Designing a minibinder against an ANTAR domain-containing protein

The target is an ANTAR domain-containing protein from Nocardiaceae. The site lies near its C-terminus, on helices and adjoining loops that present both hydrophobic and polar side chains. All structures and binding outcomes here are computational predictions, and none comes from an assay.

Target sequence: MSQQSTDRHPASTSHASSLAEFARSLRDTRRSMPETISEILRTAIRLIPGATVGCVTTVSKGERTVVASTDPVAEELCRLQYELDEGPIPTEVRHFDVVVSDDLTSEPRWPEFAVLAVGEGFKSLAAFQLYSNADDLGALVFYSDEPGAFDADAVEIGEALAAHAAIAMLGARDNEQFRAGLASRDIIGQAKGMIMERYDLDAVQAFELLAKLSQQQNLPLHRVARDLVETDHPTNSTF

Starting binder, 72 residues: SEERLRRLYSEENLRRSSNLELLLLFNALDMLYDRGRVSEEIFEEMIEAVEKVMKENGVPIPEYEGRRRRRR

A model of the two together, with the target as the first chain:
Amino acid sequence: MSQQSTDRHPASTSHASSLAEFARSLRDTRRSMPETISEILRTAIRLIPGATVGCVTTVSKGERTVVASTDPVAEELCRLQYELDEGPIPTEVRHFDVVVSDDLTSEPRWPEFAVLAVGEGFKSLAAFQLYSNADDLGALVFYSDEPGAFDADAVEIGEALAAHAAIAMLGARDNEQFRAGLASRDIIGQAKGMIMERYDLDAVQAFELLAKLSQQQNLPLHRVARDLVETDHPTNSTF
Amino acid sequence: SEERLRRLYSEENLRRSSNLELLLLFNALDMLYDRGRVSEEIFEEMIEAVEKVMKENGVPIPEYEGRRRRRR
């Protein structure tokens, strides 16, 4: 049996080969979502000539937060866009997959934001929408101290990295929802066990009692179970 | 056992119970009676005690949907 992995020798440019190897490295499920995003940002800085700093934001439950950045200045500029309600993220990225400003010193779309970004030494930017079907997941933004740094090749690389960032963010959301569901089953099992022991009942009978309480209280089963387990006092264990 | 039930449905334990725990005690007793696990005499004594504390706490007493209602 040969341990021949998939062919990693490029048949095209070194950038395409590096992206393919990077995409394969993302299969390490031990990495958290912020760690994966940080790796994506570092990869972008390495592969996109002129990209100086980058930042990723996310939208969850209506809140906008910075997931990762390569430099505190990039993080601050992302936050300033929301405060000003001005910039590529709040005004453009929702409507376009990619937003580029080739020269921030003459950028008419975001007059206040552009001045602030130029004040930090940046002369161009590229922003990428992070989305899945109908869901807005956030944005990936890169800044450069050179005008015109984000040409077609840079945009292609950025789009590939944005797709990977979106996948990582979706995976984190699915894991969070899965963990919440698993915790609910564990607490129901605890409540069932408590009822079974207390009243010398089988699991079906214990579940019927929980279900009846859920109906009587008009609360989800896991909520009733949690309340019972968390209010359990020593009197329930004395015999 | 009957001793365990008498401790669970003692006035002391009922008065320390949360409203959710009182509902559990009410429903569990109804189920035990329905399944023949407690005598009618014991059921009437304990259900009256639970209902008294439930009324004092403002907990609505559920309709008897088990075998007790069918016997009335």

Residues numbered above 190 belong to the target, and the rest belong to the binder unless stated otherwise. The binder meets the site mainly through its third helix, with help from its first. Each variant is built on the current lead and compared with it.

How would you rate Ala28Val, in the third helix: helpful, harmful or neutral? The prediction is neutral. Alanine rests on Tyr199, and the larger valine also reaches Leu209, but this brings no clear benefit, so the starting design remains the lead.

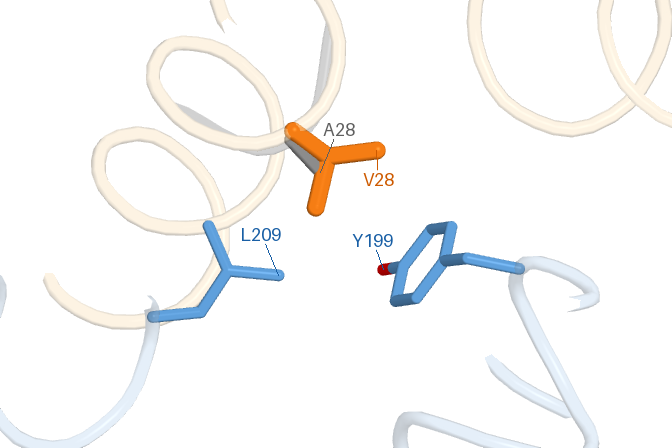
Ala28Val beside target Tyr199 and Leu209, with the old side chain gray, the new one orange and target residues blue. These views use one predicted model apiece and draw its polar contacts as dashes; only those that persist from model to model count as bonds in the text.

Would a variant with Leu20Ile and Arg35Glu, both in the third helix, bind more weakly than the current lead, or more strongly? More strongly, by prediction, and it becomes the lead. Isoleucine keeps leucine's contacts with Leu213, Gln217, Val224, Asp227 and Leu228. Position 35 trades a salt bridge to Glu208 and packing on Gln205 for a hydrogen bond to Gln205. Neither substitution can be credited alone.

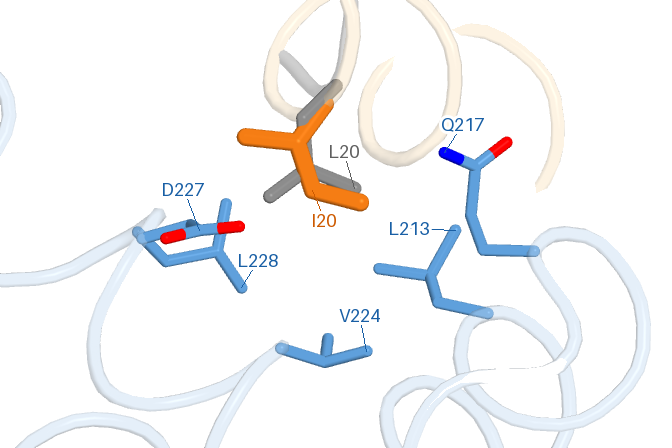
Leu20Ile among target Leu213, Gln217, Val224, Asp227 and Leu228.

What does Ala28Val do to affinity on this new background? It raises predicted affinity and is carried forward. Valine again adds Leu209 to the Tyr199 contact, while Leu23 now meets Leu213 and Leu25 regains Tyr199. Since valine's own contacts match the earlier attempt, its value seems to depend on the surrounding interface.

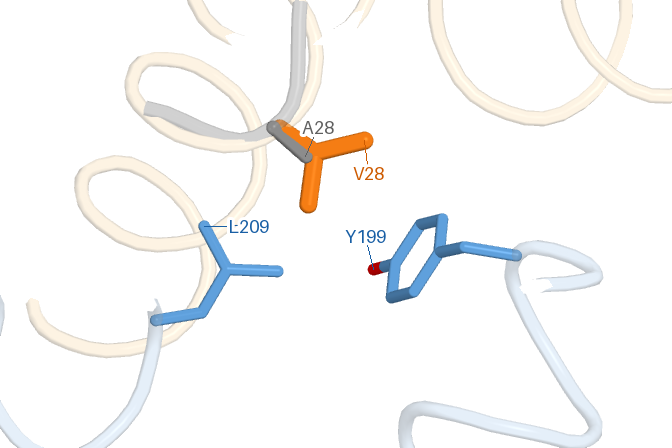
Ala28Val near target Tyr199 and Leu209, with the old binder laid onto the new pose.

Do Arg4Tyr, in the first helix, and Glu35Lys compromise recognition of the target? Yes, predicted recognition suffers, and both are dropped. Arg4 hydrogen-bonds to the backbone of Glu197 and Arg198, whereas tyrosine bonds only to Arg198 and leans against it. Lys35 merely grazes Gln205, giving up glutamate's hydrogen bond. Either loss could be responsible.

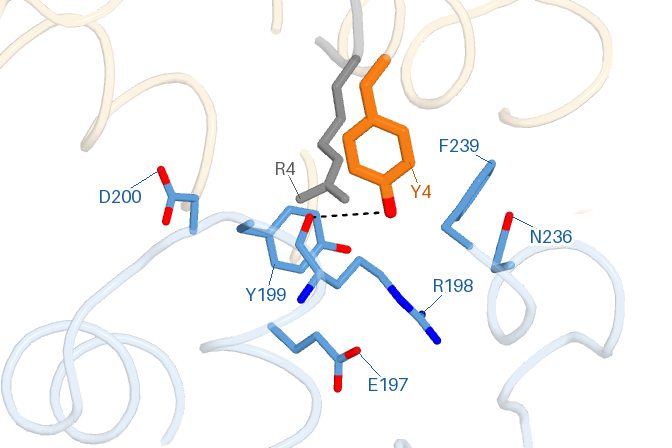
Arg4Tyr near target Glu197, Arg198, Tyr199 and Asp200.

Is Met46Leu, in the fourth helix, helpful, harmful or neutral? It is computed to be neutral and is not kept. Neither side chain makes lasting contact with the target, so exchanging one hydrophobic residue for another here probably matters little.

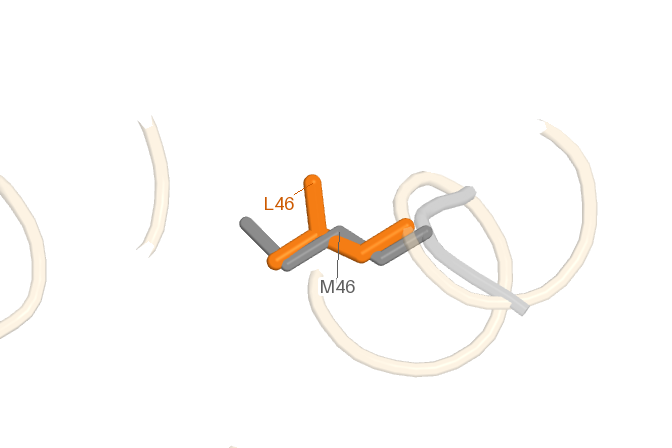
Met46Leu, with no target residue close enough to be drawn.

Would Met31Gln, in the third helix, weaken binding or strengthen it? It is predicted to weaken it greatly and is discarded. Methionine lies against Leu201, Gln205 and Leu209, while glutamine retains only Leu209. The two are similar in length, which suggests that this spot between leucines needs a nonpolar side chain.

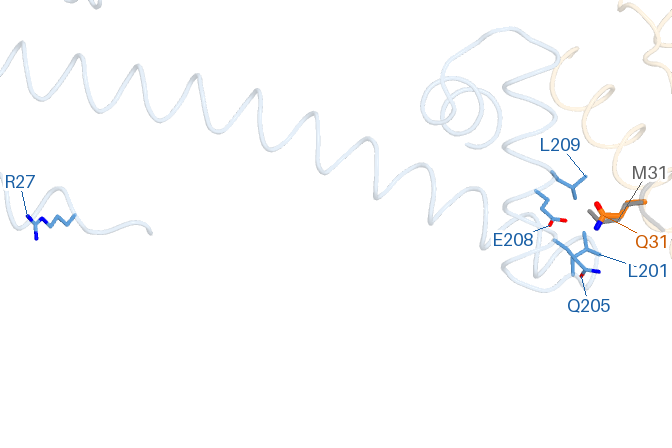
Met31Gln near target Leu201, Gln205, Glu208 and Leu209.

What does Arg7Asn, in the first helix, do to affinity? It leaves predicted affinity about where it was, and the lead stands. Neither residue holds on to the target, so this positive charge appears dispensable.

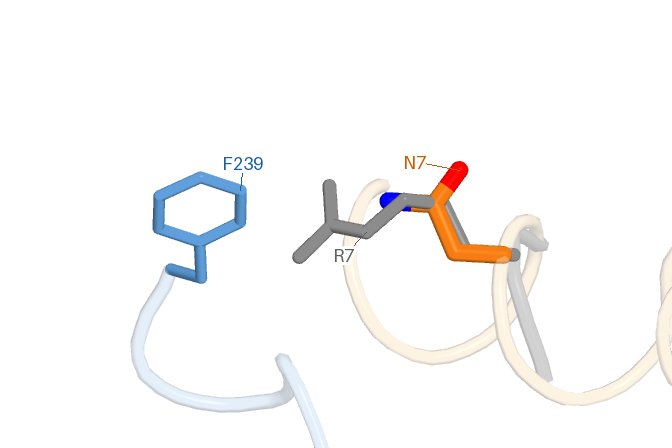
Arg7Asn near target Phe239.

Does Ile20Ser compromise recognition? Yes, the modelled binding is weaker, so isoleucine stays. Serine forms a hydrogen bond to Gln217 but abandons the packing on Asp227 and Leu228. Even with new contacts from Asn27 and Tyr64, a small polar group seems a poor replacement for the bulk of leucine or isoleucine.

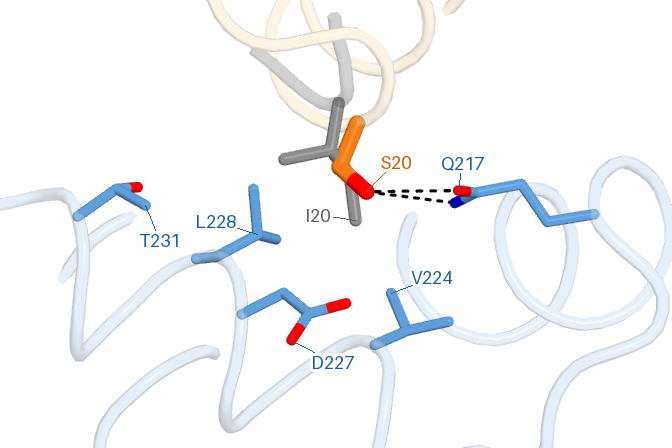
Ile20Ser among target Gln217, Val224, Asp227, Leu228 and Thr231.

How would you rate Leu8Ala, in the first helix, together with Glu21Gln, in the third? The pair is predicted to be neutral and is not adopted. Alanine gives up most of leucine's packing on Arg198 and Tyr199. Glutamine removes a negative charge close to Asp232 but loosens the contact with Thr231. A loss and a gain may cancel, or both may be minor.

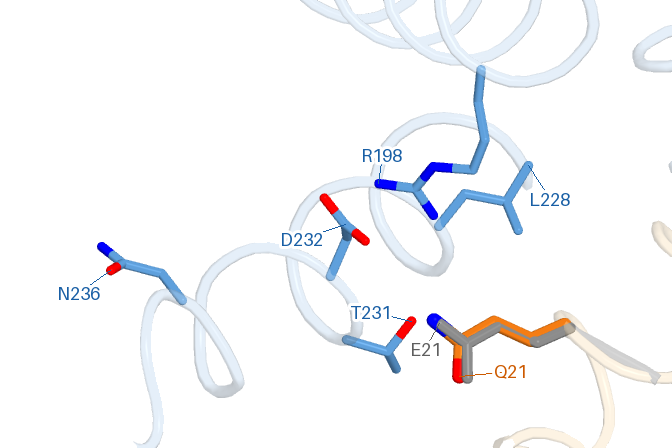
Glu21Gln near target Arg198, Leu228, Thr231 and Asp232.

Would Asp34Glu, in the third helix, make binding weaker or stronger? Probably neither, as the predictions are roughly equal, and aspartate stays. The substitution lengthens the side chain while preserving its charge, and neither version settles against the target.

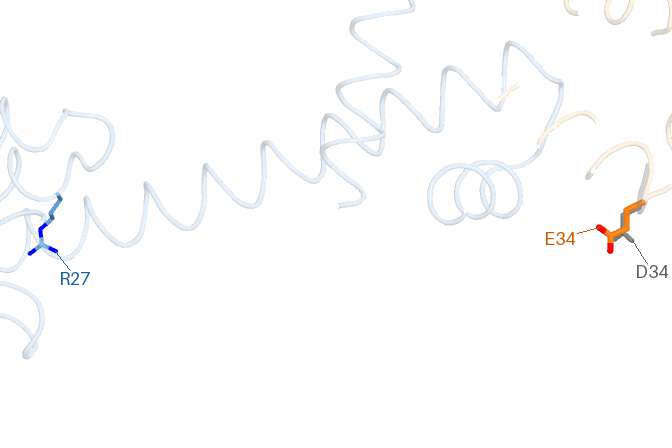
Asp34Glu near the target's Arg27.

What does Leu24Val, in the middle of the third helix, do to affinity? It sharply reduces predicted affinity and is rejected. Leucine sits among Ile195, Tyr199, Leu213 and Leu228. The shorter valine no longer reaches Ile195, probably leaving this hydrophobic pocket underfilled. Leu8 also loses Arg198, and Asn27 shifts from Lys212 to Leu209.

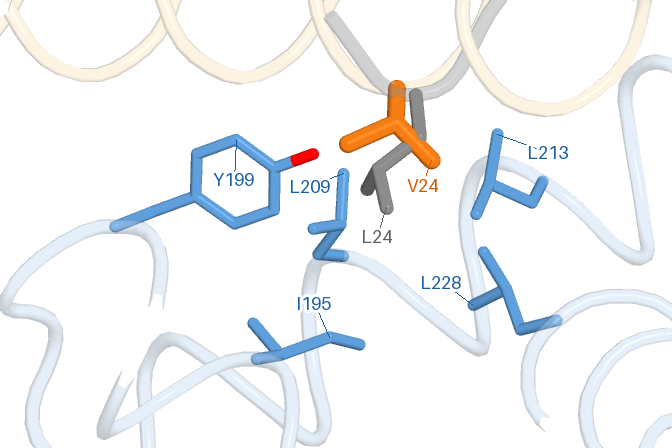
Leu24Val among target Ile195, Tyr199, Leu209, Leu213 and Leu228.

Do Arg16Glu, in the second helix, and Leu32Phe, in the third, compromise recognition? Yes, according to the prediction, so the lead is unchanged. Glu16 packs against and hydrogen-bonds to His233, where arginine had no stable partner, and phenylalanine presses on Leu201, which leucine only brushed. These added contacts do not explain the decline, and the two substitutions cannot be separated.

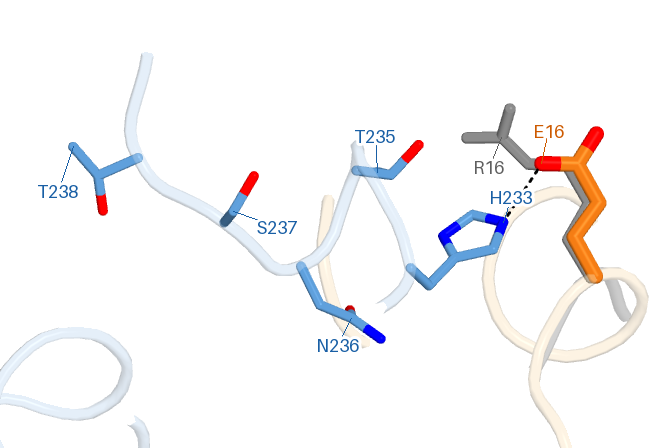
Arg16Glu near target His233, Thr235 and Asn236.

Are Glu35Gln and the loop substitution Pro62Tyr together helpful, harmful or neutral? They are predicted to be harmful, and neither is kept. Glutamine preserves the hydrogen bond to Gln205, while tyrosine, like proline, only skims the target around Gln216. Losing the charge or the loop's rigid proline might matter, but the contacts offer no clear cause.

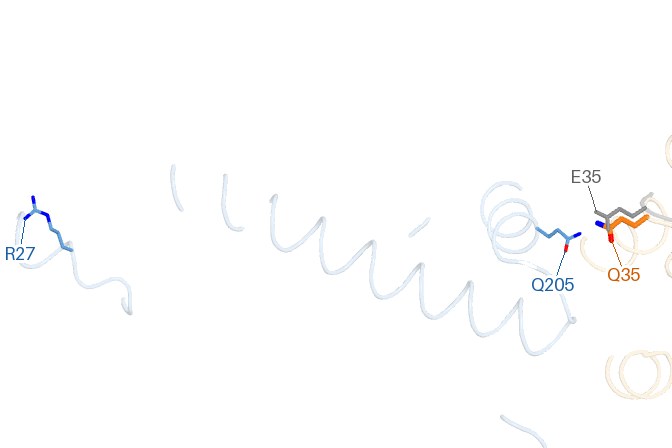
Glu35Gln near the target's Arg27 and Gln205.

Would the Asn27Ser variant, altered in the third helix, bind more weakly or more strongly? Far more weakly, by prediction, so asparagine stays. Asn27 lies along Lys212 and hydrogen-bonds to Gln216. Serine does neither, and Leu23 loses Leu213 as well. Polarity alone seems insufficient here without the reach of asparagine's amide.

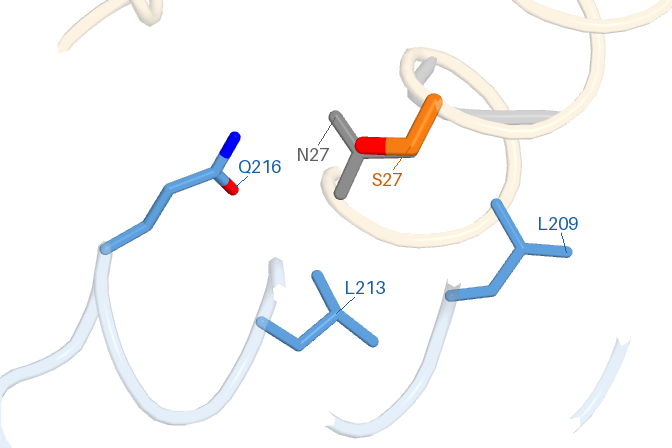
Asn27Ser near target Leu209, Leu213 and Gln216, with the old binder laid onto the new pose.

What does Leu25Ala, also in the third helix, do to affinity? It raises predicted affinity, and this variant becomes the lead. Leucine packs against Tyr199, whereas alanine hardly meets it, and Tyr9 from the first helix now makes contact there. Removing bulk may let the first helix sit better against the target's ring.

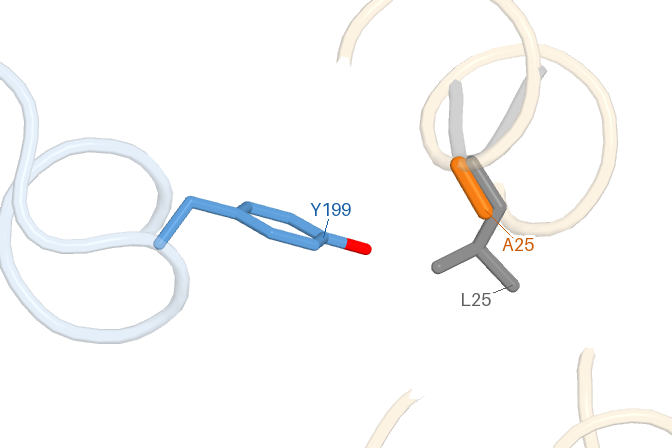
Leu25Ala beside target Tyr199.

This variant is the best overall, carrying Leu20Ile, Leu25Ala, Ala28Val and Arg35Glu. It is predicted to bind far better than the starting design, with a confidently modelled interface.

Final binder: SEERLRRLYSEENLRRSSNIELLLAFNVLDMLYDEGRVSEEIFEEMIEAVEKVMKENGVPIPEYEGRRRRRR

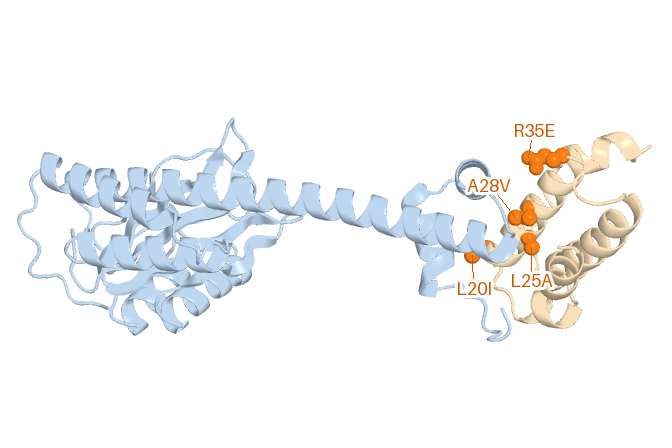
The whole final complex, with the target pale blue, the binder pale orange and side chains that differ from the start as orange spheres.

The predictions favor a third helix with well-fitted hydrophobic side chains: isoleucine at 20 against Leu228, leucine at 24 reaching Ile195, valine at 28 between Tyr199 and Leu209, and methionine at 31 against Gln205 and Leu209. Asn27 supplies an amide for Gln216, while a small residue at 25 appears to leave room for Tyr9 beside Tyr199. Arg4, bonding to the target's backbone, and Glu35, bonding to Gln205, are worth retaining, though neither was changed alone.

The predictions argue against shortening the side chains at 24 or 27, placing a small polar residue at 20, or making 31 polar. The substitutions tried at 7, 34 and 46, which lack lasting target contacts, make little predicted difference.